# A nanobody against a fungal rhodanese domain

An isoleucine on a β-strand offers a binder two kinds of grip: a backbone for hydrogen bonding and a greasy side chain to lean against. It belongs to the target, a rhodanese domain-containing protein from Hypocreomycetidae, and lies near a helix carrying acidic side chains.

Target sequence: MMKEDESVAGKDYLLIDLRRTDHQGGTIRGSINLPAQSLYPALPTVYNMIKAAGIRRVIWYCSSSRGRGTRAACWFSDYLEEKGDTSTQSLILLDGIKGWAKGGAEYVECIDDYDHAYWESQ

Starting nanobody: QVQLVESGGGLVQAGGSLRLSCAASRRGYSIYEMAWFRQAPGKEREFVAKINLRSGTTTYGDSVKGRFTISRDNAEYLVYLQMDSLKPEDTAVYYCAAGQGVVYLGRLIEFQYWGQGTQVTVSS

Residues are numbered sequentially along each chain, not by an antibody scheme. All structures and binding outcomes here come from computation, and none is a measurement.

That isoleucine is Ile92. The nanobody's CDR3 loop runs along it and its target neighbours Leu91, Leu93 and Leu94, while CDR1 and CDR2 meet the helix bearing Ser77, Asp78 and Glu81. Each variant is made from, and compared with, the best design so far, called the reference.

## p.Thr57Ser

Thr57, in CDR2, only grazes target Glu81. The variant scores level with the reference and is not kept. Ser57 has no lasting contact, and the binder loses its Arg54 salt bridge to target Asp78 and its Gln100 hydrogen bond to target Ser90. Why these losses cost nothing is unclear.

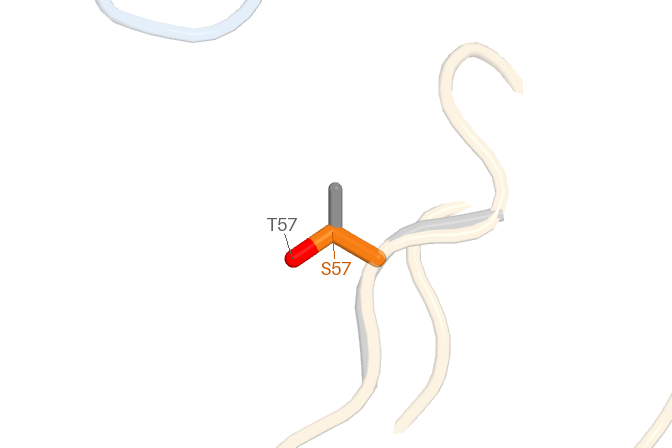
The p.Thr57Ser site, with the old binder overlaid on the new pose, the old side chain gray and the new orange; target residues, blue in these close-ups, are too distant to appear. In every panel, a dashed line is a polar contact in that particular model; the discussion ignores those that don't recur across predictions.

## p.Tyr29Asn

In CDR1, Tyr29 rests against target Arg66. Asparagine leaves the prediction essentially unchanged, and tyrosine stays. Asn29 finds no steady partner, suggesting that the ring's contact with Arg66 is worth little.

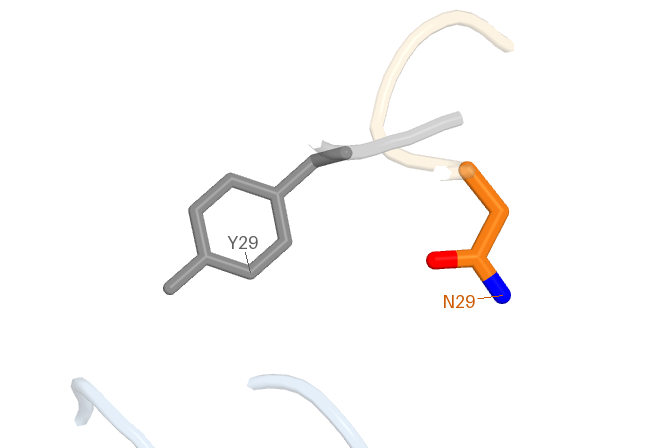
The p.Tyr29Asn site, with the old binder overlaid on the new pose and no target residue near enough to draw.

## p.Gly101Ile

Gly101, in CDR3, forms a backbone hydrogen bond with target Ile92. The isoleucine variant is predicted to bind worse and is dropped. It cannot be placed reliably on the target; perhaps a β-branched side chain disfavours the loop shape needed for strand pairing.

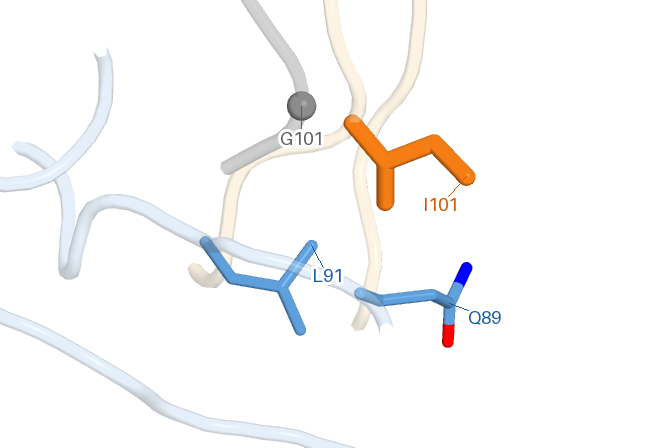
The p.Gly101Ile substitution beside target Gln89 and Leu91.

## p.Tyr32His

Tyr32, in CDR1, lies against target Ser77 and hydrogen-bonds to Asp78. With histidine the design scores about the same, so the reference stands. The shorter His32 merely brushes target Ser77 and Glu81, which suggests that the tyrosine's hydrogen bond is dispensable at this stage.

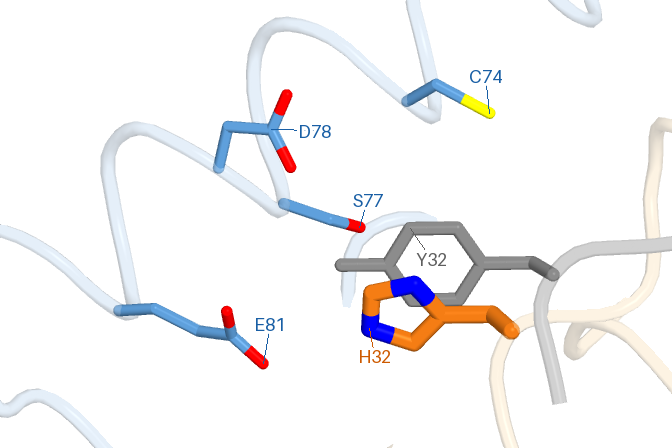
The p.Tyr32His substitution with target Cys74, Ser77, Asp78 and Glu81.

## p.Leu105Val

Leu105, in CDR3, contacts target Tyr107 and hydrogen-bonds to it through the binder's backbone. Valine scores far below the reference and is discarded. No dependable binding pose emerges. Although both residues are hydrophobic, valine is shorter and branches nearer the backbone, so it may lose reach or distort the loop.

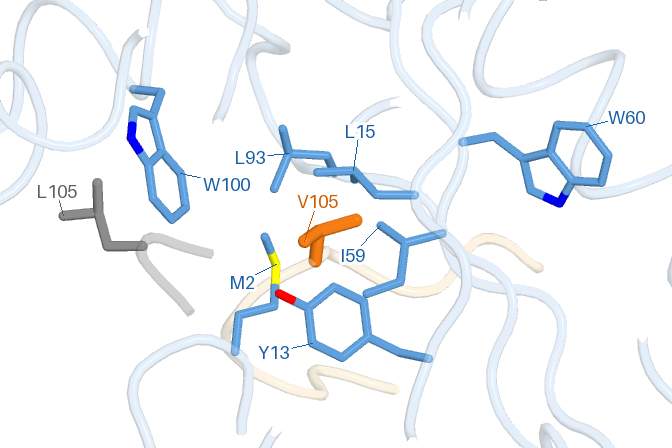
The p.Leu105Val variant overlaid on the earlier pose, among target Met2, Tyr13, Leu15, Ile59, Trp60, Leu93 and Trp100.

## p.Gly106Val

Gly106, in CDR3, pairs its backbone with target Met1 and Met2. This variant is predicted to bind far worse, and glycine is retained. The complex becomes too uncertain to assign contacts. Glycine adopts backbone angles that valine resists, and the loop may need that freedom here.

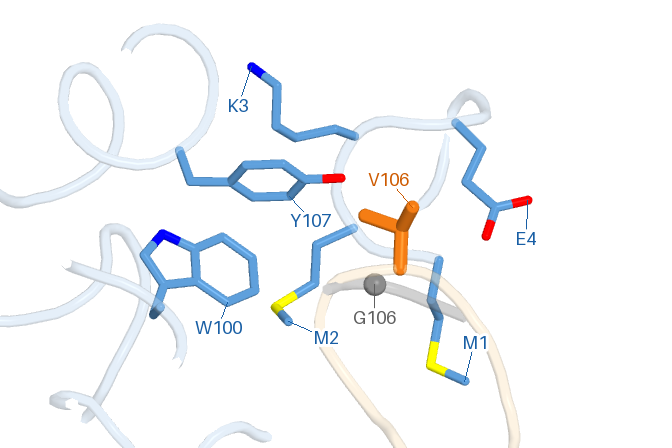
The p.Gly106Val substitution near target Met1, Met2, Lys3, Glu4, Trp100 and Tyr107.

## p.Gln100Glu + p.Tyr104Glu + p.Gly106Ser

In the reference CDR3, Gln100 touches target Ile92 and hydrogen-bonds to the Ser90 backbone, Tyr104 covers target Leu94, and Gly106 pairs with the target's N-terminus. The combination scores below the reference and is set aside. Its pose is unresolved. New carboxylates beside hydrophobic residues could be costly, as could losing glycine, but the effects cannot be separated.

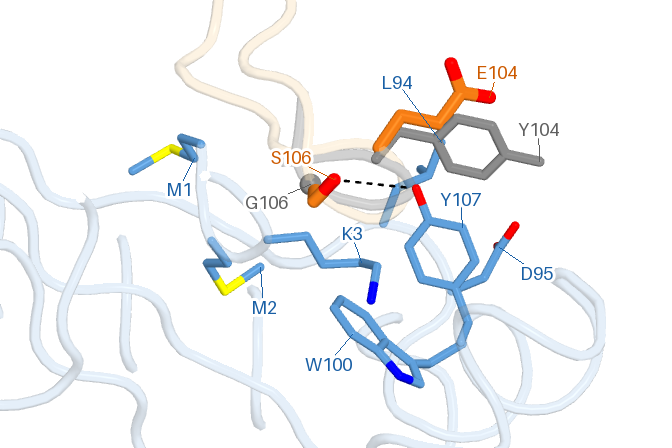
The p.Tyr104Glu and p.Gly106Ser substitutions with target Met1, Met2, Lys3, Leu94, Asp95, Trp100 and Tyr107.

## p.Asn52Arg + p.Gln100Pro + p.Gly101Pro

Asn52, in CDR2, hydrogen-bonds to target Glu81, while Gln100 and Gly101 hold the target strand at Ser90 and Ile92. This variant is predicted to bind better and becomes the reference.

Arg52 lies along target Glu81, forms a salt bridge with it and hydrogen-bonds to Ser77. Pro100 keeps the contact with target Ile92 but gives up the bond to Ser90. Pro101 preserves the backbone bond to Ile92 and adds contact with target Leu91, and the binder's Tyr29 now meets target Thr70. Charge pairing and a stiffer CDR3 are both plausible contributors, though neither is tested alone.

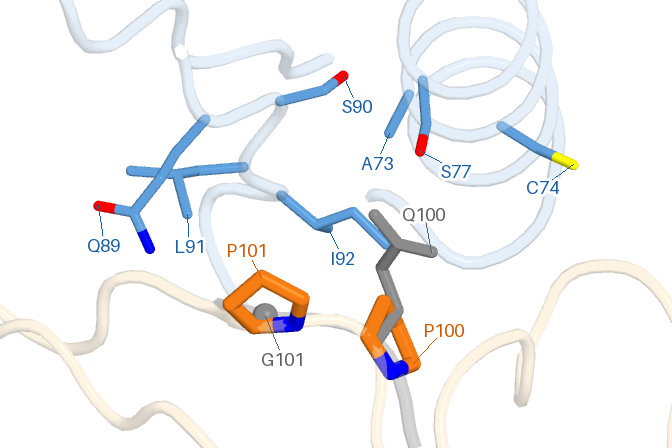
The p.Gln100Pro and p.Gly101Pro substitutions with target Ala73, Cys74, Ser77 and Gln89 through Ile92.

## p.Tyr29His + p.Arg52Lys + p.Gly106Tyr

Tyr29 touches target Thr70, Arg52 engages Ser77 and Glu81, and Gly106 pairs with Met1 and Met2. Replacing all three puts the design below the reference, which is unchanged.

His29 has no stable contact, and Lys52 only skims its former partners, suggesting that positive charge alone does not reproduce arginine's interactions. Tyr106 does find room, keeping the backbone bond to target Met1 and touching Met2, Lys3, Trp100 and Tyr107. The binder's Arg54 also reaches target Cys74. These additions apparently fail to offset the losses.

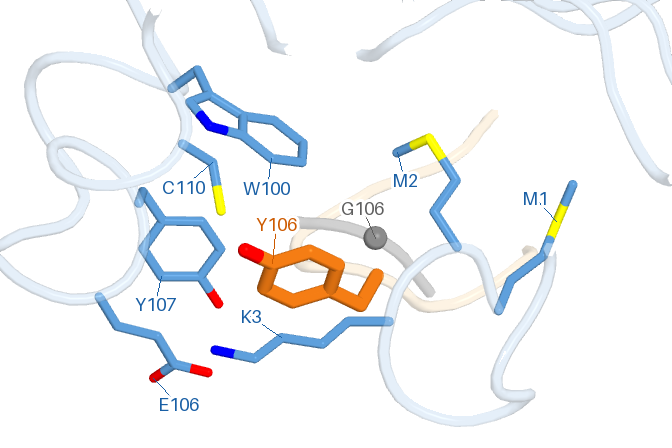
The p.Gly106Tyr substitution among target Met1, Met2, Lys3, Trp100, Glu106, Tyr107 and Cys110.

## p.Ser30Asp + p.Leu108Ile

Ser30, in CDR1, is in marginal contact with target Thr70, and Leu108, in CDR3, leans on target Leu91. The pair scores above the reference and is carried forward. Asp30 remains as peripheral as serine, whereas Ile108 touches target Met1 as well as Leu91, and the binder's Arg54 gains contact with target Cys74. Better hydrophobic fit may help, but either substitution could be responsible.

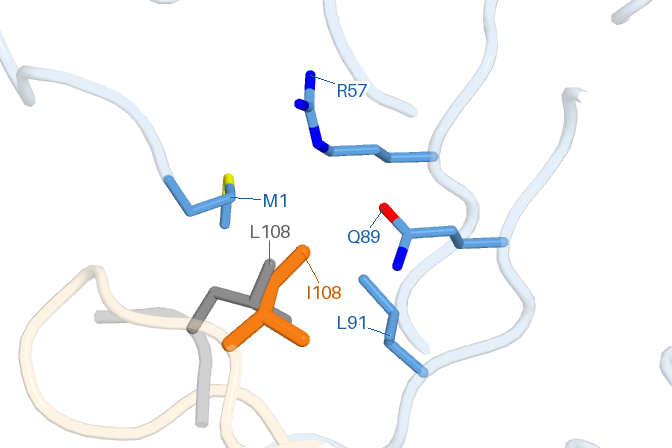
The p.Leu108Ile substitution beside target Met1, Arg57, Gln89 and Leu91.

## p.Ser55Asp + p.Val103Leu + p.Tyr104Trp

Ser55, in CDR2, sits at the fringe of target Glu81. Val103 nestles among target Met1, Ile59, Leu91 and Leu93, with backbone bonds to Ile92 and Leu94, and Tyr104 covers Leu94. Predicted binding is far worse, and the variant is abandoned. No trustworthy pose remains. Asp55 may repel Glu81, and the reshaped CDR3 side chains may crowd the strand, but blame cannot be assigned.

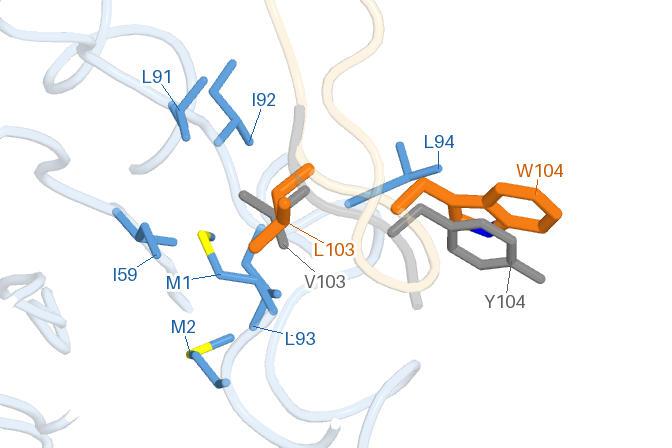
The p.Val103Leu and p.Tyr104Trp substitutions with target Met1, Met2, Ile59 and Leu91 through Leu94.

## p.Ile31Val

Ile31, in CDR1, has no persistent contact with the target. The valine variant scores above the reference and replaces it. Val31 is equally detached, but the backbone of the binder's Leu105 regains a hydrogen bond to target Tyr107 that had lapsed. The effect is presumably indirect.

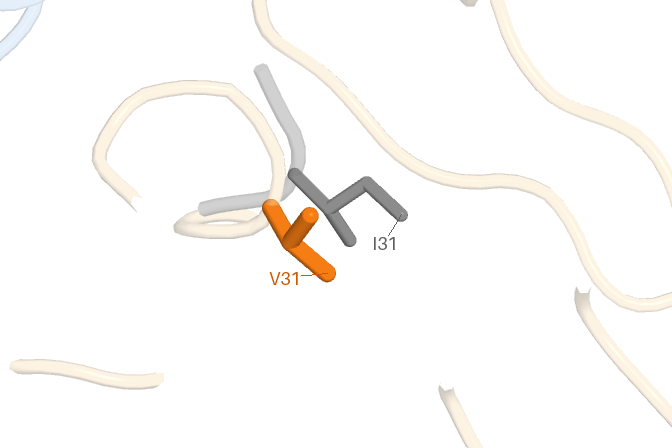
The p.Ile31Val site, with no target residue close enough to show.

## p.Tyr104Gln

Tyr104 still lies against target Leu94. Glutamine scores on a par with it and is not adopted. Gln104 maintains that contact, although the bond from the binder's Leu105 to target Tyr107 disappears again. An aromatic ring seems unnecessary here.

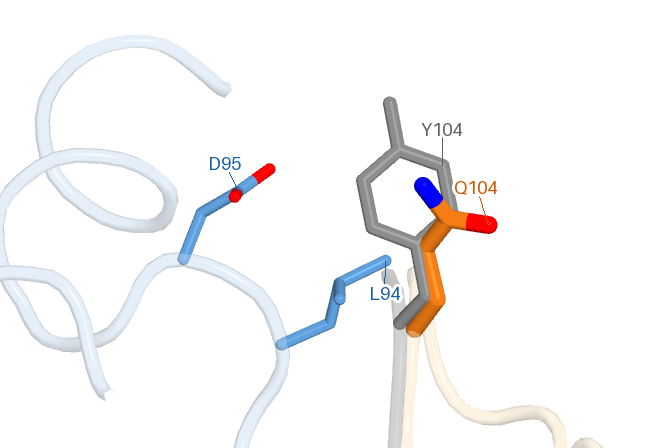
The p.Tyr104Gln substitution beside target Leu94 and Asp95.

## p.Leu53Thr

Leu53, in CDR2, makes no steady contact with the target. With threonine the nanobody is predicted to bind better, giving a new reference.

Thr53 also stays clear of the target, but the binder's Tyr29 gains a hydrogen bond to target Trp75, and Tyr32 bonds to both the side chain and backbone of Asp78. Meanwhile Arg52 loses its packing against target Ser77 and a salt bridge to Asp78, and Leu105 loses its bond to Tyr107. The smaller, more polar residue may let CDR1 settle differently against the helix.

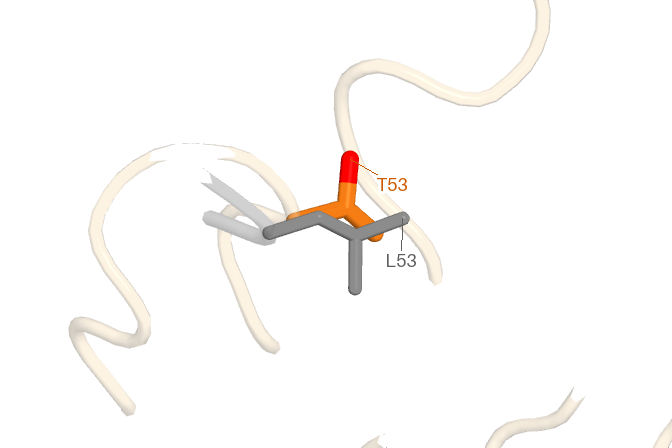
The p.Leu53Thr site, too far from the target for any of its residues to be drawn.

## p.Tyr32Ser + p.Val102Leu + p.Ile108Tyr

Tyr32 now spans target Cys74, Ser77 and Asp78, hydrogen-bonding to the last two. In CDR3, Val102 touches target Ile92 and Leu94, and Ile108 touches Arg57 and Leu91. The variant scores below the reference and is not retained.

Leu102 keeps the same partners, while Tyr108 contacts target Met1, Gln89 and Leu91 and hydrogen-bonds to Gln89. Ser32, however, loses hold of the helix. The binder's Tyr29 shifts toward target Ala73 and Ile92, surrendering its bond to Trp75, and Arg52 loses its bond to the Ser77 backbone. A loosened grip on the helix is a likely, though unisolated, cause.

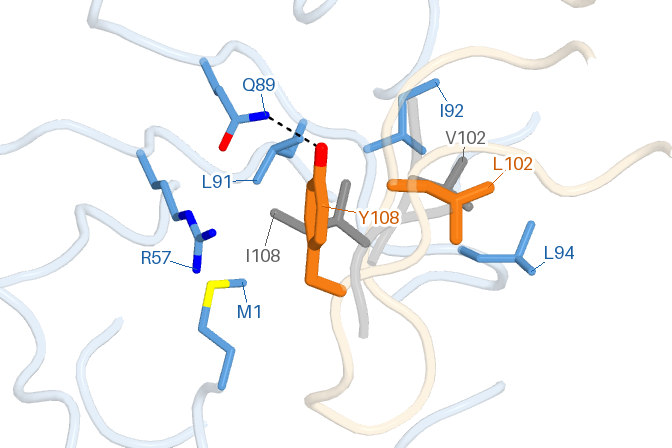
The p.Val102Leu and p.Ile108Tyr substitutions with target Met1, Arg57, Gln89, Leu91, Ile92 and Leu94.

## p.Tyr29Arg + p.Pro101Ile + p.Gly106Asn

Tyr29 lies across target Thr70, Arg71, Cys74 and Trp75. Pro101 touches target Leu91 and bonds to the Ile92 backbone, while Gly106 now only brushes Met2. The combination scores far below the reference and is rejected.

Ile101 keeps the proline's contacts, but Arg29 scarcely reaches target Cys74 and Asn106 just grazes Tyr107. The binder's Tyr32 lets go of target Asp78, and fresh contacts from Asp30 to target Thr70 and Ile109 to target Met1 evidently do not compensate. Lost aromatic packing and altered CDR3 flexibility may both contribute.

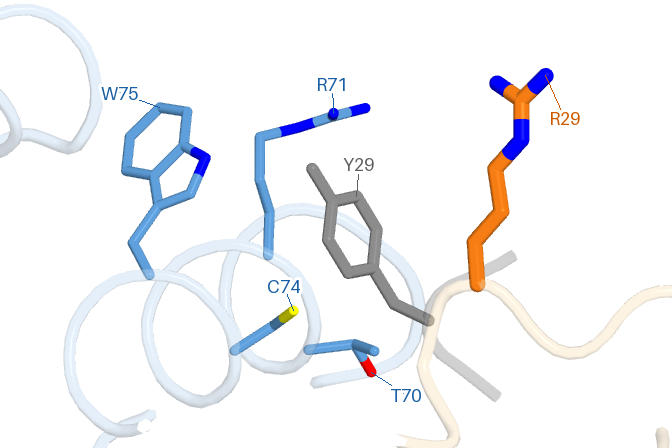
The p.Tyr29Arg substitution facing target Thr70, Arg71, Cys74 and Trp75.

## What the target wants from a binder

The best design carries p.Ser30Asp + p.Ile31Val + p.Asn52Arg + p.Leu53Thr + p.Gln100Pro + p.Gly101Pro + p.Leu108Ile. It is predicted to bind far better than the starting nanobody, with a confidently modelled interface.

Final nanobody: QVQLVESGGGLVQAGGSLRLSCAASRRGYDVYEMAWFRQAPGKEREFVAKIRTRSGTTTYGDSVKGRFTISRDNAEYLVYLQMDSLKPEDTAVYYCAAGPPVVYLGRIIEFQYWGQGTQVTVSS

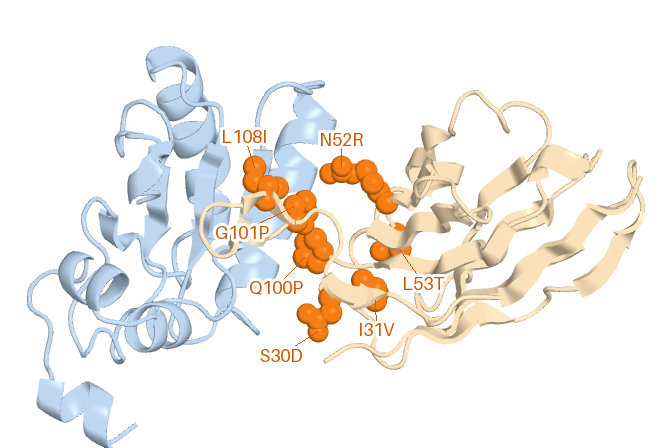
The final complex, with the target pale blue, the binder pale orange and side chains that differ from the start as orange spheres.

Along the target strand, the predictions favor backbone pairing from binder positions 101 and 103 to Ile92 and Leu94, supported by compact hydrophobic side chains: Pro100, Pro101, Val102, Val103 and Ile108. They favor leucine at 105, against target Tyr107, and glycine at 106. Position 104 accepts glutamine as readily as tyrosine.

On the helix, the favored design presents arginines at 52 and 54 to target Glu81 and Asp78, with Ser55 and Thr57 adding hydrogen bonds to Glu81. Its Tyr29 and Tyr32 supply both packing and hydrogen bonds. Each is replaceable early on, but later combinations removing either score lower. The smaller Val31 and Thr53 help without steady contacts of their own.

The clearest things to avoid, by these predictions, are isoleucine at 101 and valine at 105 or 106, each harmful alone. Lysine at 52, bulkier residues at 103 and 104, and acids at 55, 100 or 104 deserve caution, though they appear only in combinations.